Student: The target is a bacterial 4-oxalmesaconate hydratase, with this sequence: MSEQKCIMVVGAHAADAEIMAGAAVLKHVEAGWRAVLVHLTLGEKGHPRMPPEEYAKVKREEAHAAARALGAECVILPYLDGELPVSEEVQWAIADLIRQYRPTVLITHWKGSIHRDHRNTNLNVMESLFFARLGTFKRAHPAHGPTKVYYAENWEDPIEFKPEIYLDVTDVFDRYLEAIRCYALFRGEVVSFPYEQWYRGASELRGAEAGVPRAVALMLPEGLRRRSVNLLDELSW

The starting minibinder is: SSRYQKIVLRYYQNQLRELLVRFVRRMIENGVSLEVIRQYVEQYVELDRQISEAIRNGDEENGFPLIYKAIQLIRKILAVARR

A model of the two together, with the target as the first chain:
Amino acid sequence: MSEQKCIMVVGAHAADAEIMAGAAVLKHVEAGWRAVLVHLTLGEKGHPRMPPEEYAKVKREEAHAAARALGAECVILPYLDGELPVSEEVQWAIADLIRQYRPTVLITHWKGSIHRDHRNTNLNVMESLFFARLGTFKRAHPAHGPTKVYYAENWEDPIEFKPEIYLDVTDVFDRYLEAIRCYALFRGEVVSFPYEQWYRGASELRGAEAGVPRAVALMLPEGLRRRSVNLLDELSW
Amino acid sequence: SSRYQKIVLRYYQNQLRELLVRFVRRMIENGVSLEVIRQYVEQYVELDRQISEAIRNGDEENGFPLIYKAIQLIRKILAVARR
Repeated sequence: MSEQKCIMVVGAHAADAEIMAGAAVLKHVEAGWRAVLVHLTLGEKGHPRMPPEEYAKVKREEAHAAARALGAECVILPYLDGELPVSEEVQWAIADLIRQYRPTVLITHWKGSIHRDHRNTNLNVMESLFFARLGTFKRAHPAHGPTKVYYAENWEDPIEFKPEIYLDVTDVFDRYLEAIRCYALFRGEVVSFPYEQWYRGASELRGAEAGVPRAVALMLPEGLRRRSVNLLDELSW
Repeated sequence: SSRYQKIVLRYYQNQLRELLVRFVRRMIENGVSLEVIRQYVEQYVELDRQISEAIRNGDEENGFPLIYKAIQLIRKILAVARR
């Protein structure tokens, strides 16, 4: 039975998924894929002048607007910014979404991050992928797997990040920028980090490496570099 | 705080340094004049010095735009290196 392919992006804070993978989402939606953005928290503690409860309401509306602009569904989990645990509760919440939406591809943070919530998102997702496959655990939806996981480039996740896959995003980049501008954060209205300038530059940097005008970089899971050889000179580099 | 952002700036500085070396080598291989290569390298070295200074001083607000400028210069170098 053939079913629609799905790309799922799991981010620590509302905006993270769109920042790091929104262009990839657009490329796959254009190819006929279903897309789902999963925000573990709203990032509600990230505003220097607005209380978290008030900013959470803003971030929720922005997340839905960005998802609409990307042609993606939006799921917001109830965990709190700065307080995301690594736990079976979080892992099953994510695994149940994986079982429900049945992603072919999942993108999340690299664990080499200066931000604890990004590290914890990676740790939870990796366990969630395993839990999603365990048919012996009965849940609301049947087990699902395999799912191809990639780690996206994020400005806060650079520690030992190795760009291994380049996705050409030249044709979707302007629409990507339009979508992320749904967030006041990217419009420069919240913090001093120059998000739009940074991600224009990052796409150009990775594009230069890939030989295209604009690319996003992704990192593969560690085990995918395994090779079988008969003699050590069979590999070229 | 500034310790973490130094890590980010250093990571991208190192990424750009690797690209500079690769694209300079390509310019040499493609017969670009040494004077043109020198002019681009001197421009890059000055930006790189400013990035290093921003890292030392914990000046991330100036450091991030300097990375962007270095990326733009690398793109110009690539365009020349292709010929």

Tutor: Every structure and binding effect we discuss is computed, not measured.

Student: What happens with Gln15Leu and Leu78Met together in the binder?

Tutor: Predicted binding is much weaker. Originally, Gln15 in helix 1 hydrogen-bonds to target Arg206, and Leu78 in helix 3 rests against target Ala208. Leucine's side chain cannot make that hydrogen bond, but the new design cannot be placed reliably, and neither substitution can be blamed alone. The starting design remains the current lead.

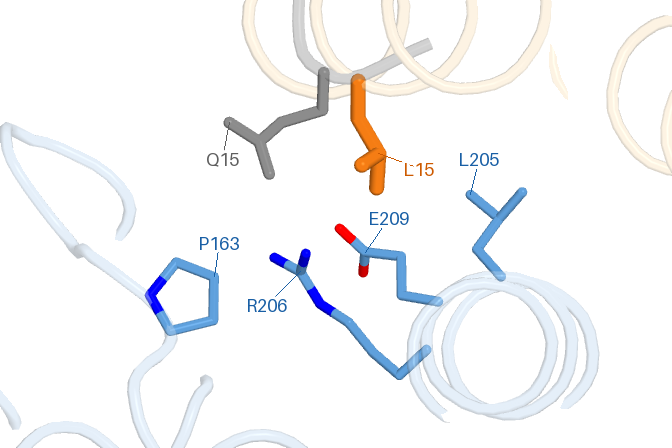
Gln15Leu near target Pro163, Leu205, Arg206 and Glu209, with the old side chain gray, the new one orange and target residues blue. These views use one predicted model apiece and draw its polar contacts as dashes; some don't hold up in repeat predictions, and the text doesn't count them.

Student: What about Tyr68Arg, in helix 3?

Tutor: Predicted affinity falls, so tyrosine stays. Its ring lies against Gln197 and Gly201 on a target helix. A flexible, charged arginine may cover that surface poorly, though its position is too uncertain to say.

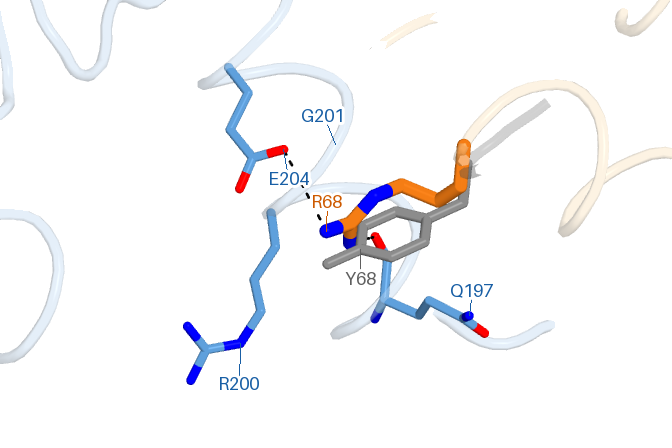
Tyr68Arg beside target Gln197, Arg200, Gly201 and Glu204.

Student: And Leu16Val, in helix 1?

Tutor: The modelled interaction gets stronger, making this the current lead. Both side chains only graze target Leu205, so the local contact does not explain it. Elsewhere, binder Arg22 gains a hydrogen bond to the backbone of target Glu209, perhaps through a small shift in how the helix sits.

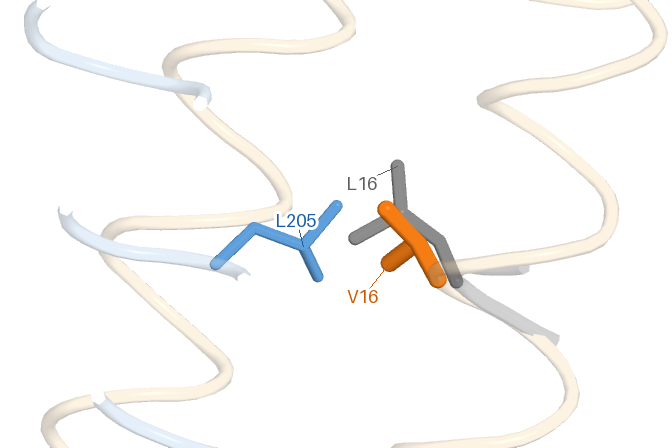
Leu16Val next to target Leu205.

Student: How does Leu19Ala fare, a turn further along?

Tutor: Predicted binding is weaker, and it is dropped. Leu19 leans on target Glu209, whereas alanine only brushes Glu209 and Leu205. Binder Tyr11 also loses its hydrogen bond to target Arg206. A methyl group is probably too small to fill this space.

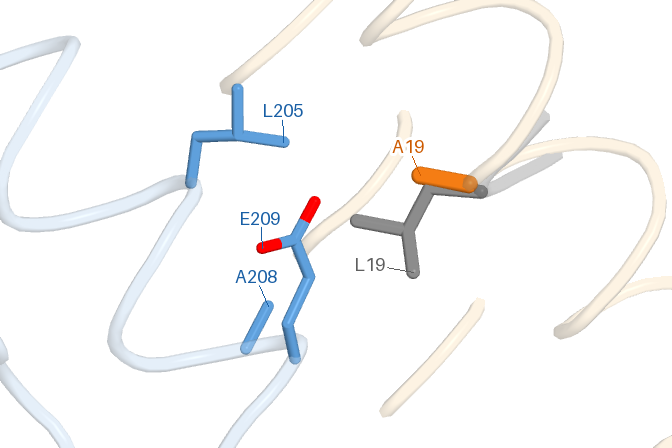
Leu19Ala with target Leu205, Ala208 and Glu209.

Student: What if Leu19Val is combined with Glu18Lys?

Tutor: Predicted affinity rises, and both join the current lead. Val19 fits against target Leu205 as well as Glu209, and binder Val16 now settles onto Leu205. Position 18 makes no lasting contact with either charge. Closer nonpolar packing is a plausible reason, but the pair's effects cannot be separated. Binder Tyr11 again loses its bond to target Arg206, so that loss alone probably does not explain the alanine result.

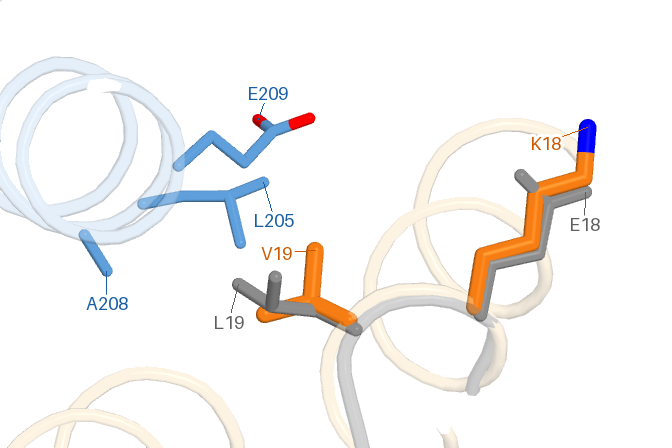
Leu19Val and Glu18Lys, with target Leu205, Ala208 and Glu209.

Student: What does Ile74Phe do in helix 3?

Tutor: It makes the modelled interaction weaker, so isoleucine stays. Ile74 has no consistent contact with the target, while phenylalanine reaches target Leu205. An added contact need not help: the ring may crowd a spot that other binder side chains already cover.

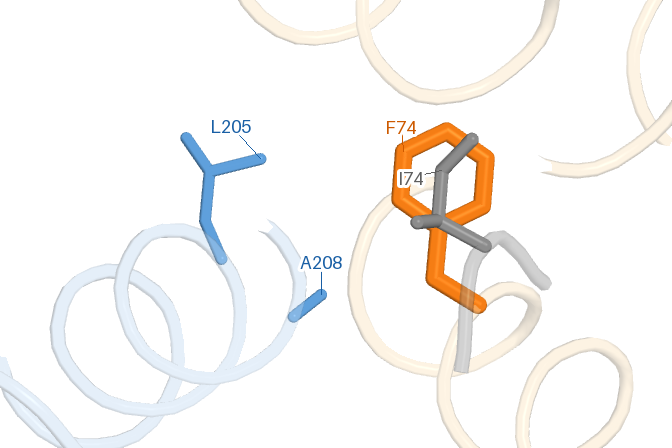
Ile74Phe near target Leu205 and Ala208.

Student: Back at position 68, what about Tyr68His?

Tutor: Predicted affinity falls sharply, and the current lead stands. Tyrosine here spans target Gln197, Arg200 and Gly201. Histidine keeps only Gln197, though it adds a hydrogen bond to that residue's backbone. Binder Tyr11 also slips off target Phe161, and binder Val16 off target Leu205. Together with arginine, this suggests that a more polar side chain suits the spot poorly.

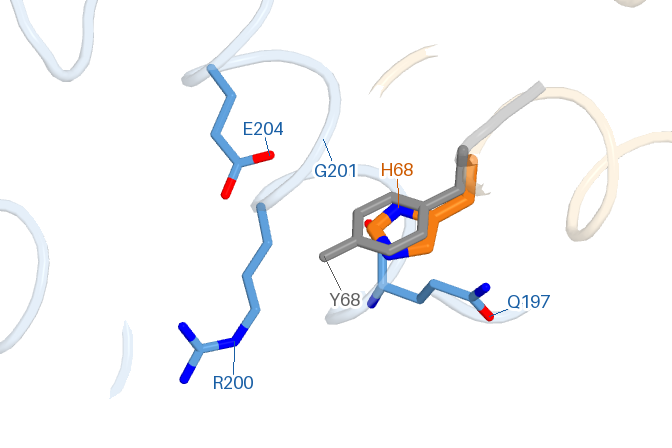
Tyr68His beside target Gln197, Arg200, Gly201 and Glu204.

Student: How about Phe23Glu, in helix 1?

Tutor: Predicted binding is about the same, so it is not adopted. Phenylalanine touches target Ala208, and glutamate gives that up. Meanwhile, binder Arg22 bonds to the backbone of target Ala208, and binder Tyr11 regains its bond to target Arg206. Either these compensate or the ring contributes little.

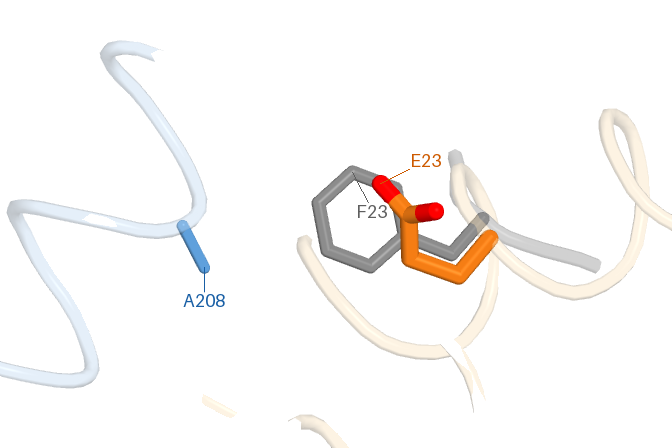
Phe23Glu near target Ala208.

Student: And Tyr12Gln, in the same helix?

Tutor: Predicted affinity hardly moves, and tyrosine stays. Tyr12 hydrogen-bonds to target Glu153 and lies against both it and Trp198. Glutamine keeps the contact with Trp198 and hydrogen-bonds there instead, while binder Tyr11 takes over Glu153 and gives up its bond to the backbone of target Phe161. With other contacts also shifting, this looks like an even exchange.

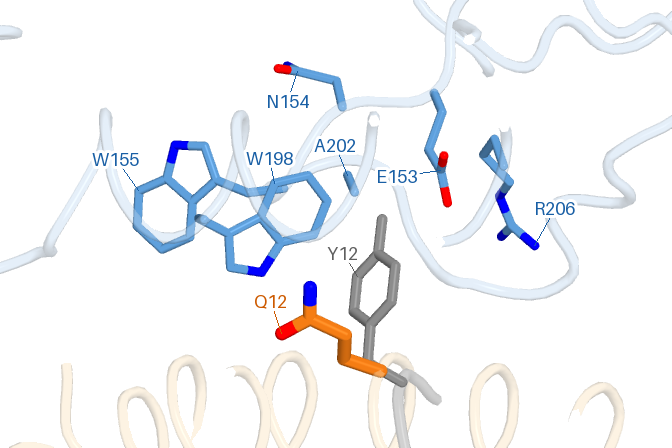
Tyr12Gln among target Glu153, Asn154, Trp155, Trp198, Ala202 and Arg206.

Student: What comes of Asn62Ala, in helix 3?

Tutor: The modelled interaction is essentially unchanged. Neither residue engages the target, which probably explains the indifference. The current lead keeps asparagine.

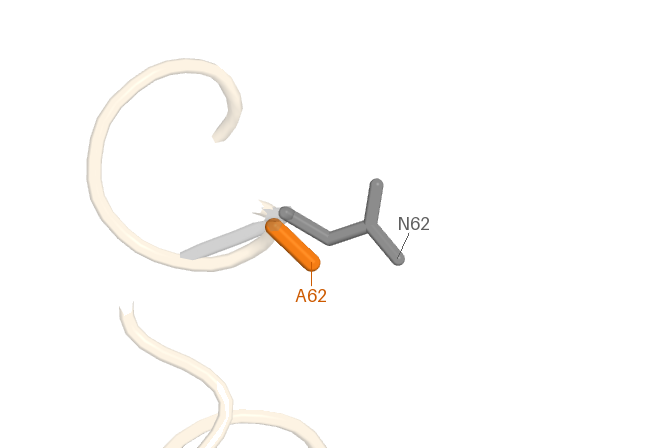
Asn62Ala, with no target residue close enough to draw.

Student: And Arg82Lys, at the end of that helix?

Tutor: There is no real change in predicted binding, so arginine remains. It only skims target Gly211 and Val212, and the shorter lysine loses that touch. Binder Arg75 also comes near the like charge of target Arg214, without evident cost.

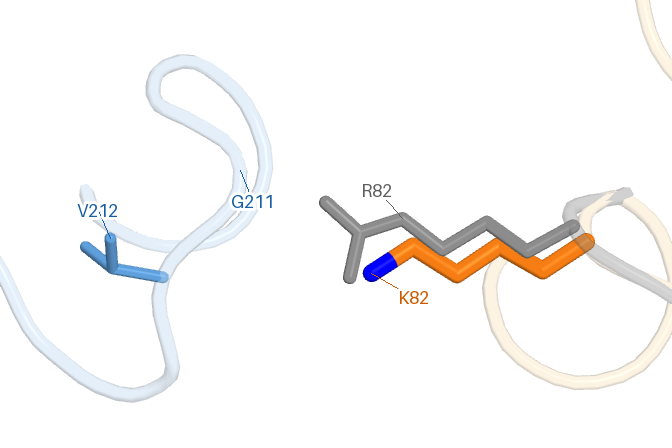
Arg82Lys near target Gly211 and Val212.

Student: What about Tyr4Gln, near the start of helix 1?

Tutor: Predicted binding is stronger, and this becomes the current lead. Tyrosine rests on Ile114 in a target loop. Glutamine keeps that contact and adds a hydrogen bond to the same residue's backbone. Loops often leave backbone groups available, and the flexible amide seems well placed to use one.

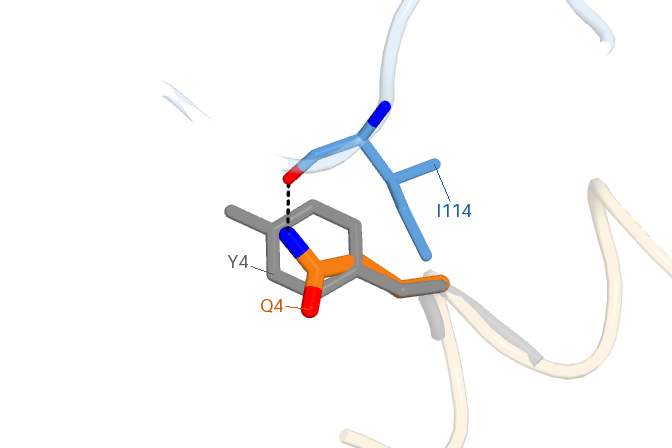
Tyr4Gln against target Ile114.

Student: How do Tyr11Ala and Ile74Leu do together?

Tutor: The modelled interaction gets far weaker, and both are discarded. Tyr11 lies against target Pro158 and Phe161 and hydrogen-bonds to the latter's backbone; alanine does none of this. Binder Gln4 loses its bond to target Ile114, and binder Gln5 and Ile7 leave target Trp155 and Ile159, despite some new contacts elsewhere. Position 74 only grazes the target either way. Losing the tyrosine is the likelier cause, though this design does not isolate it.

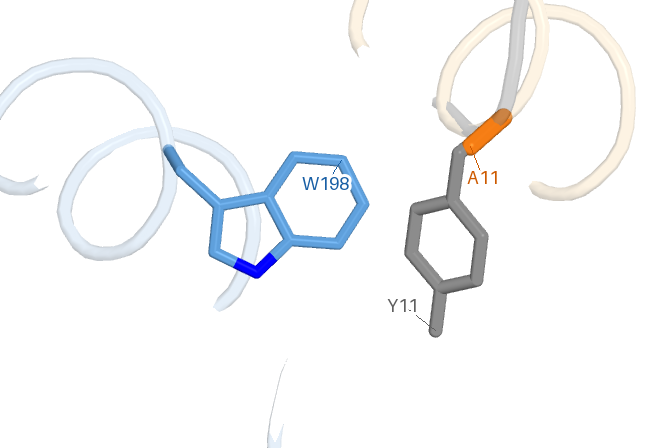
Tyr11Ala with target Trp198, the old binder overlaid on the new pose.

Student: What does Arg22Met do in helix 1?

Tutor: Predicted affinity holds roughly level, so it is not kept. Arginine lies along target Glu209 and bonds to its backbone, whereas methionine only brushes Ala208 and Glu209. That hydrogen bond appears dispensable, which also makes it a doubtful explanation for the Leu16Val result.

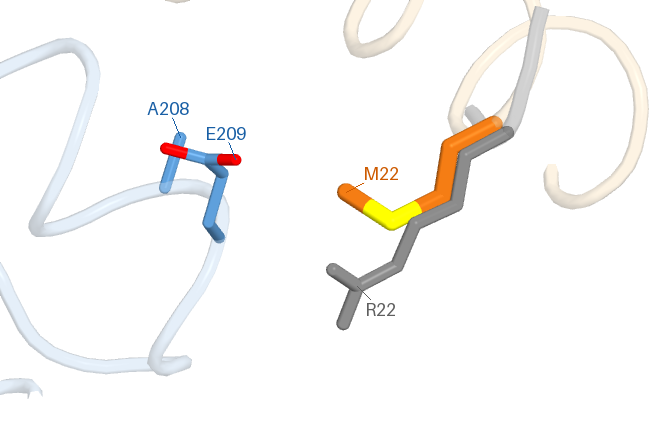
Arg22Met near target Ala208 and Glu209.

Student: And Tyr68Leu?

Tutor: Predicted affinity rises, and leucine enters the current lead. Tyrosine covers target Gln197, Arg200 and Gly201; leucine keeps Gln197 and trades the others for Trp198. A branched hydrocarbon suits tryptophan's broad ring. Given the arginine and histidine results, this position seems to reward nonpolar contact without needing an aromatic side chain.

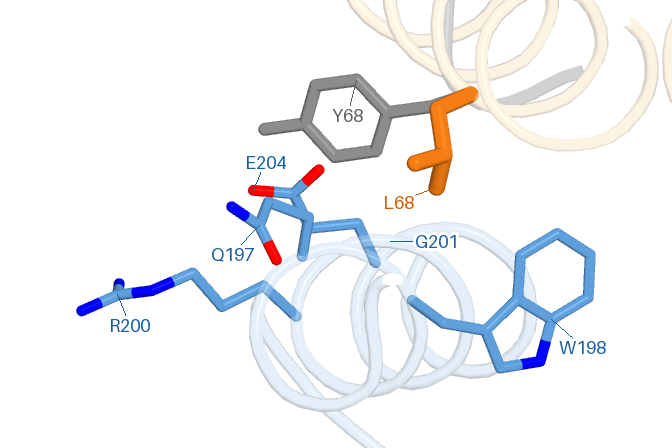
Tyr68Leu with target Gln197, Trp198, Arg200, Gly201 and Glu204.

Student: With Leu68 in place, how does Arg22Met fare?

Tutor: Predicted binding again stays much as it is. The bond to the backbone of target Glu209 gives way to light touches on Ala208 and Glu209, supporting the idea that this position is tolerant. Arginine is retained.

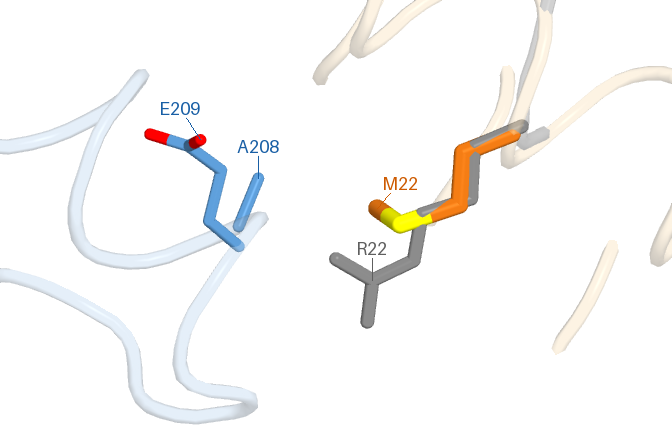
Arg22Met in the Leu68 design, beside target Ala208 and Glu209.

Student: What about Ile71Ser with Ile74Met, both in helix 3?

Tutor: Predicted binding is far weaker, so the current lead is unchanged. Ile71 sits over target Gly201 and Leu205, while serine keeps only Leu205. Met74 makes fuller contact with Leu205 than isoleucine does, and binder Leu68 reaches Gly201, but binder Gln72 loses its hydrogen bond to target Glu204, among other shifts. Glycine leaves a hollow that small, polar serine probably fills poorly. Methionine may share the blame, since phenylalanine at 74 also lowers predicted affinity.

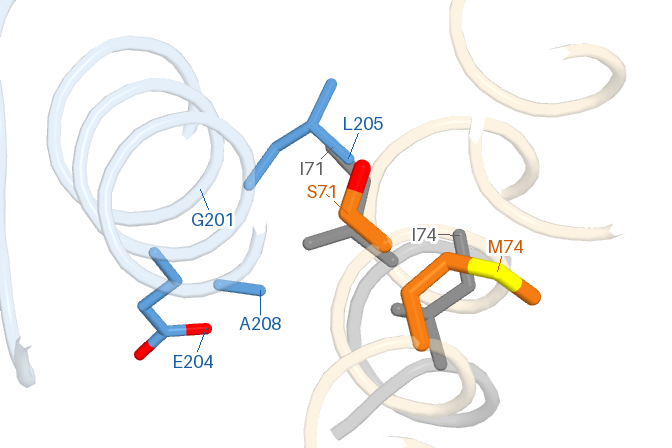
Ile71Ser and Ile74Met with target Gly201, Glu204, Leu205 and Ala208.

Student: And Ser2Pro, at the start of helix 1?

Tutor: The modelled interaction is about as strong as before, and serine stays. Neither residue holds onto the target, and proline is generally tolerated in a helix's first turn.

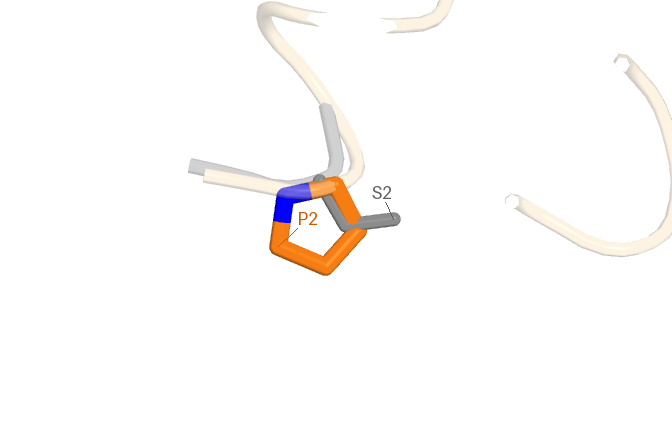
Ser2Pro, with no target residue near enough to show.

Student: Which design is best overall?

Tutor: The one carrying Tyr4Gln, Leu16Val, Glu18Lys, Leu19Val and Tyr68Leu. Its predicted binding is much stronger than the starting design's, and its interface is modelled with confidence.

Its sequence is: SSRQQKIVLRYYQNQVRKVLVRFVRRMIENGVSLEVIRQYVEQYVELDRQISEAIRNGDEENGFPLILKAIQLIRKILAVARR

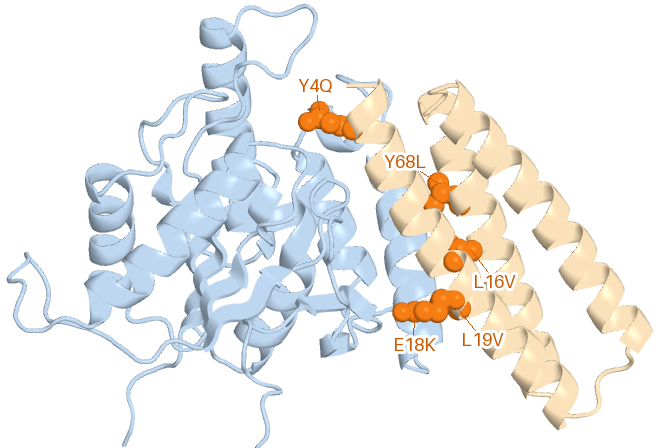
The final complex, with the target pale blue, the binder pale orange and side chains that differ from the start as orange spheres.

Student: So what does this target want from a binder?

Tutor: The predictions favor nonpolar cover along the target helix bearing Trp198, Gly201 and Leu205. Binder Leu68 and Ile71 supply it from helix 3, alongside Phe64 and Ile67, which are never varied. From helix 1, the compact binder residues Val16 and Val19 meet target Leu205.

At the target's loops, they favor side chains that combine packing with hydrogen bonds: binder Gln4 at target Ile114, and probably binder Tyr11 at target Pro158 and Phe161. Binder position 12 accepts tyrosine or glutamine beside target Trp198. Binder Gln15 pairs with target Arg206, and binder Gln72 and Arg75 with target Glu204, though their individual worth is untested. Binder positions 2, 22, 23, 62 and 82 tolerate the substitutions tried.

In the binder, the predictions argue against arginine or histidine at 68, alanine at 19 and phenylalanine at 74. They also caution against stripping down Tyr11 or Ile71 or making Gln15 nonpolar, although that evidence comes only from paired substitutions.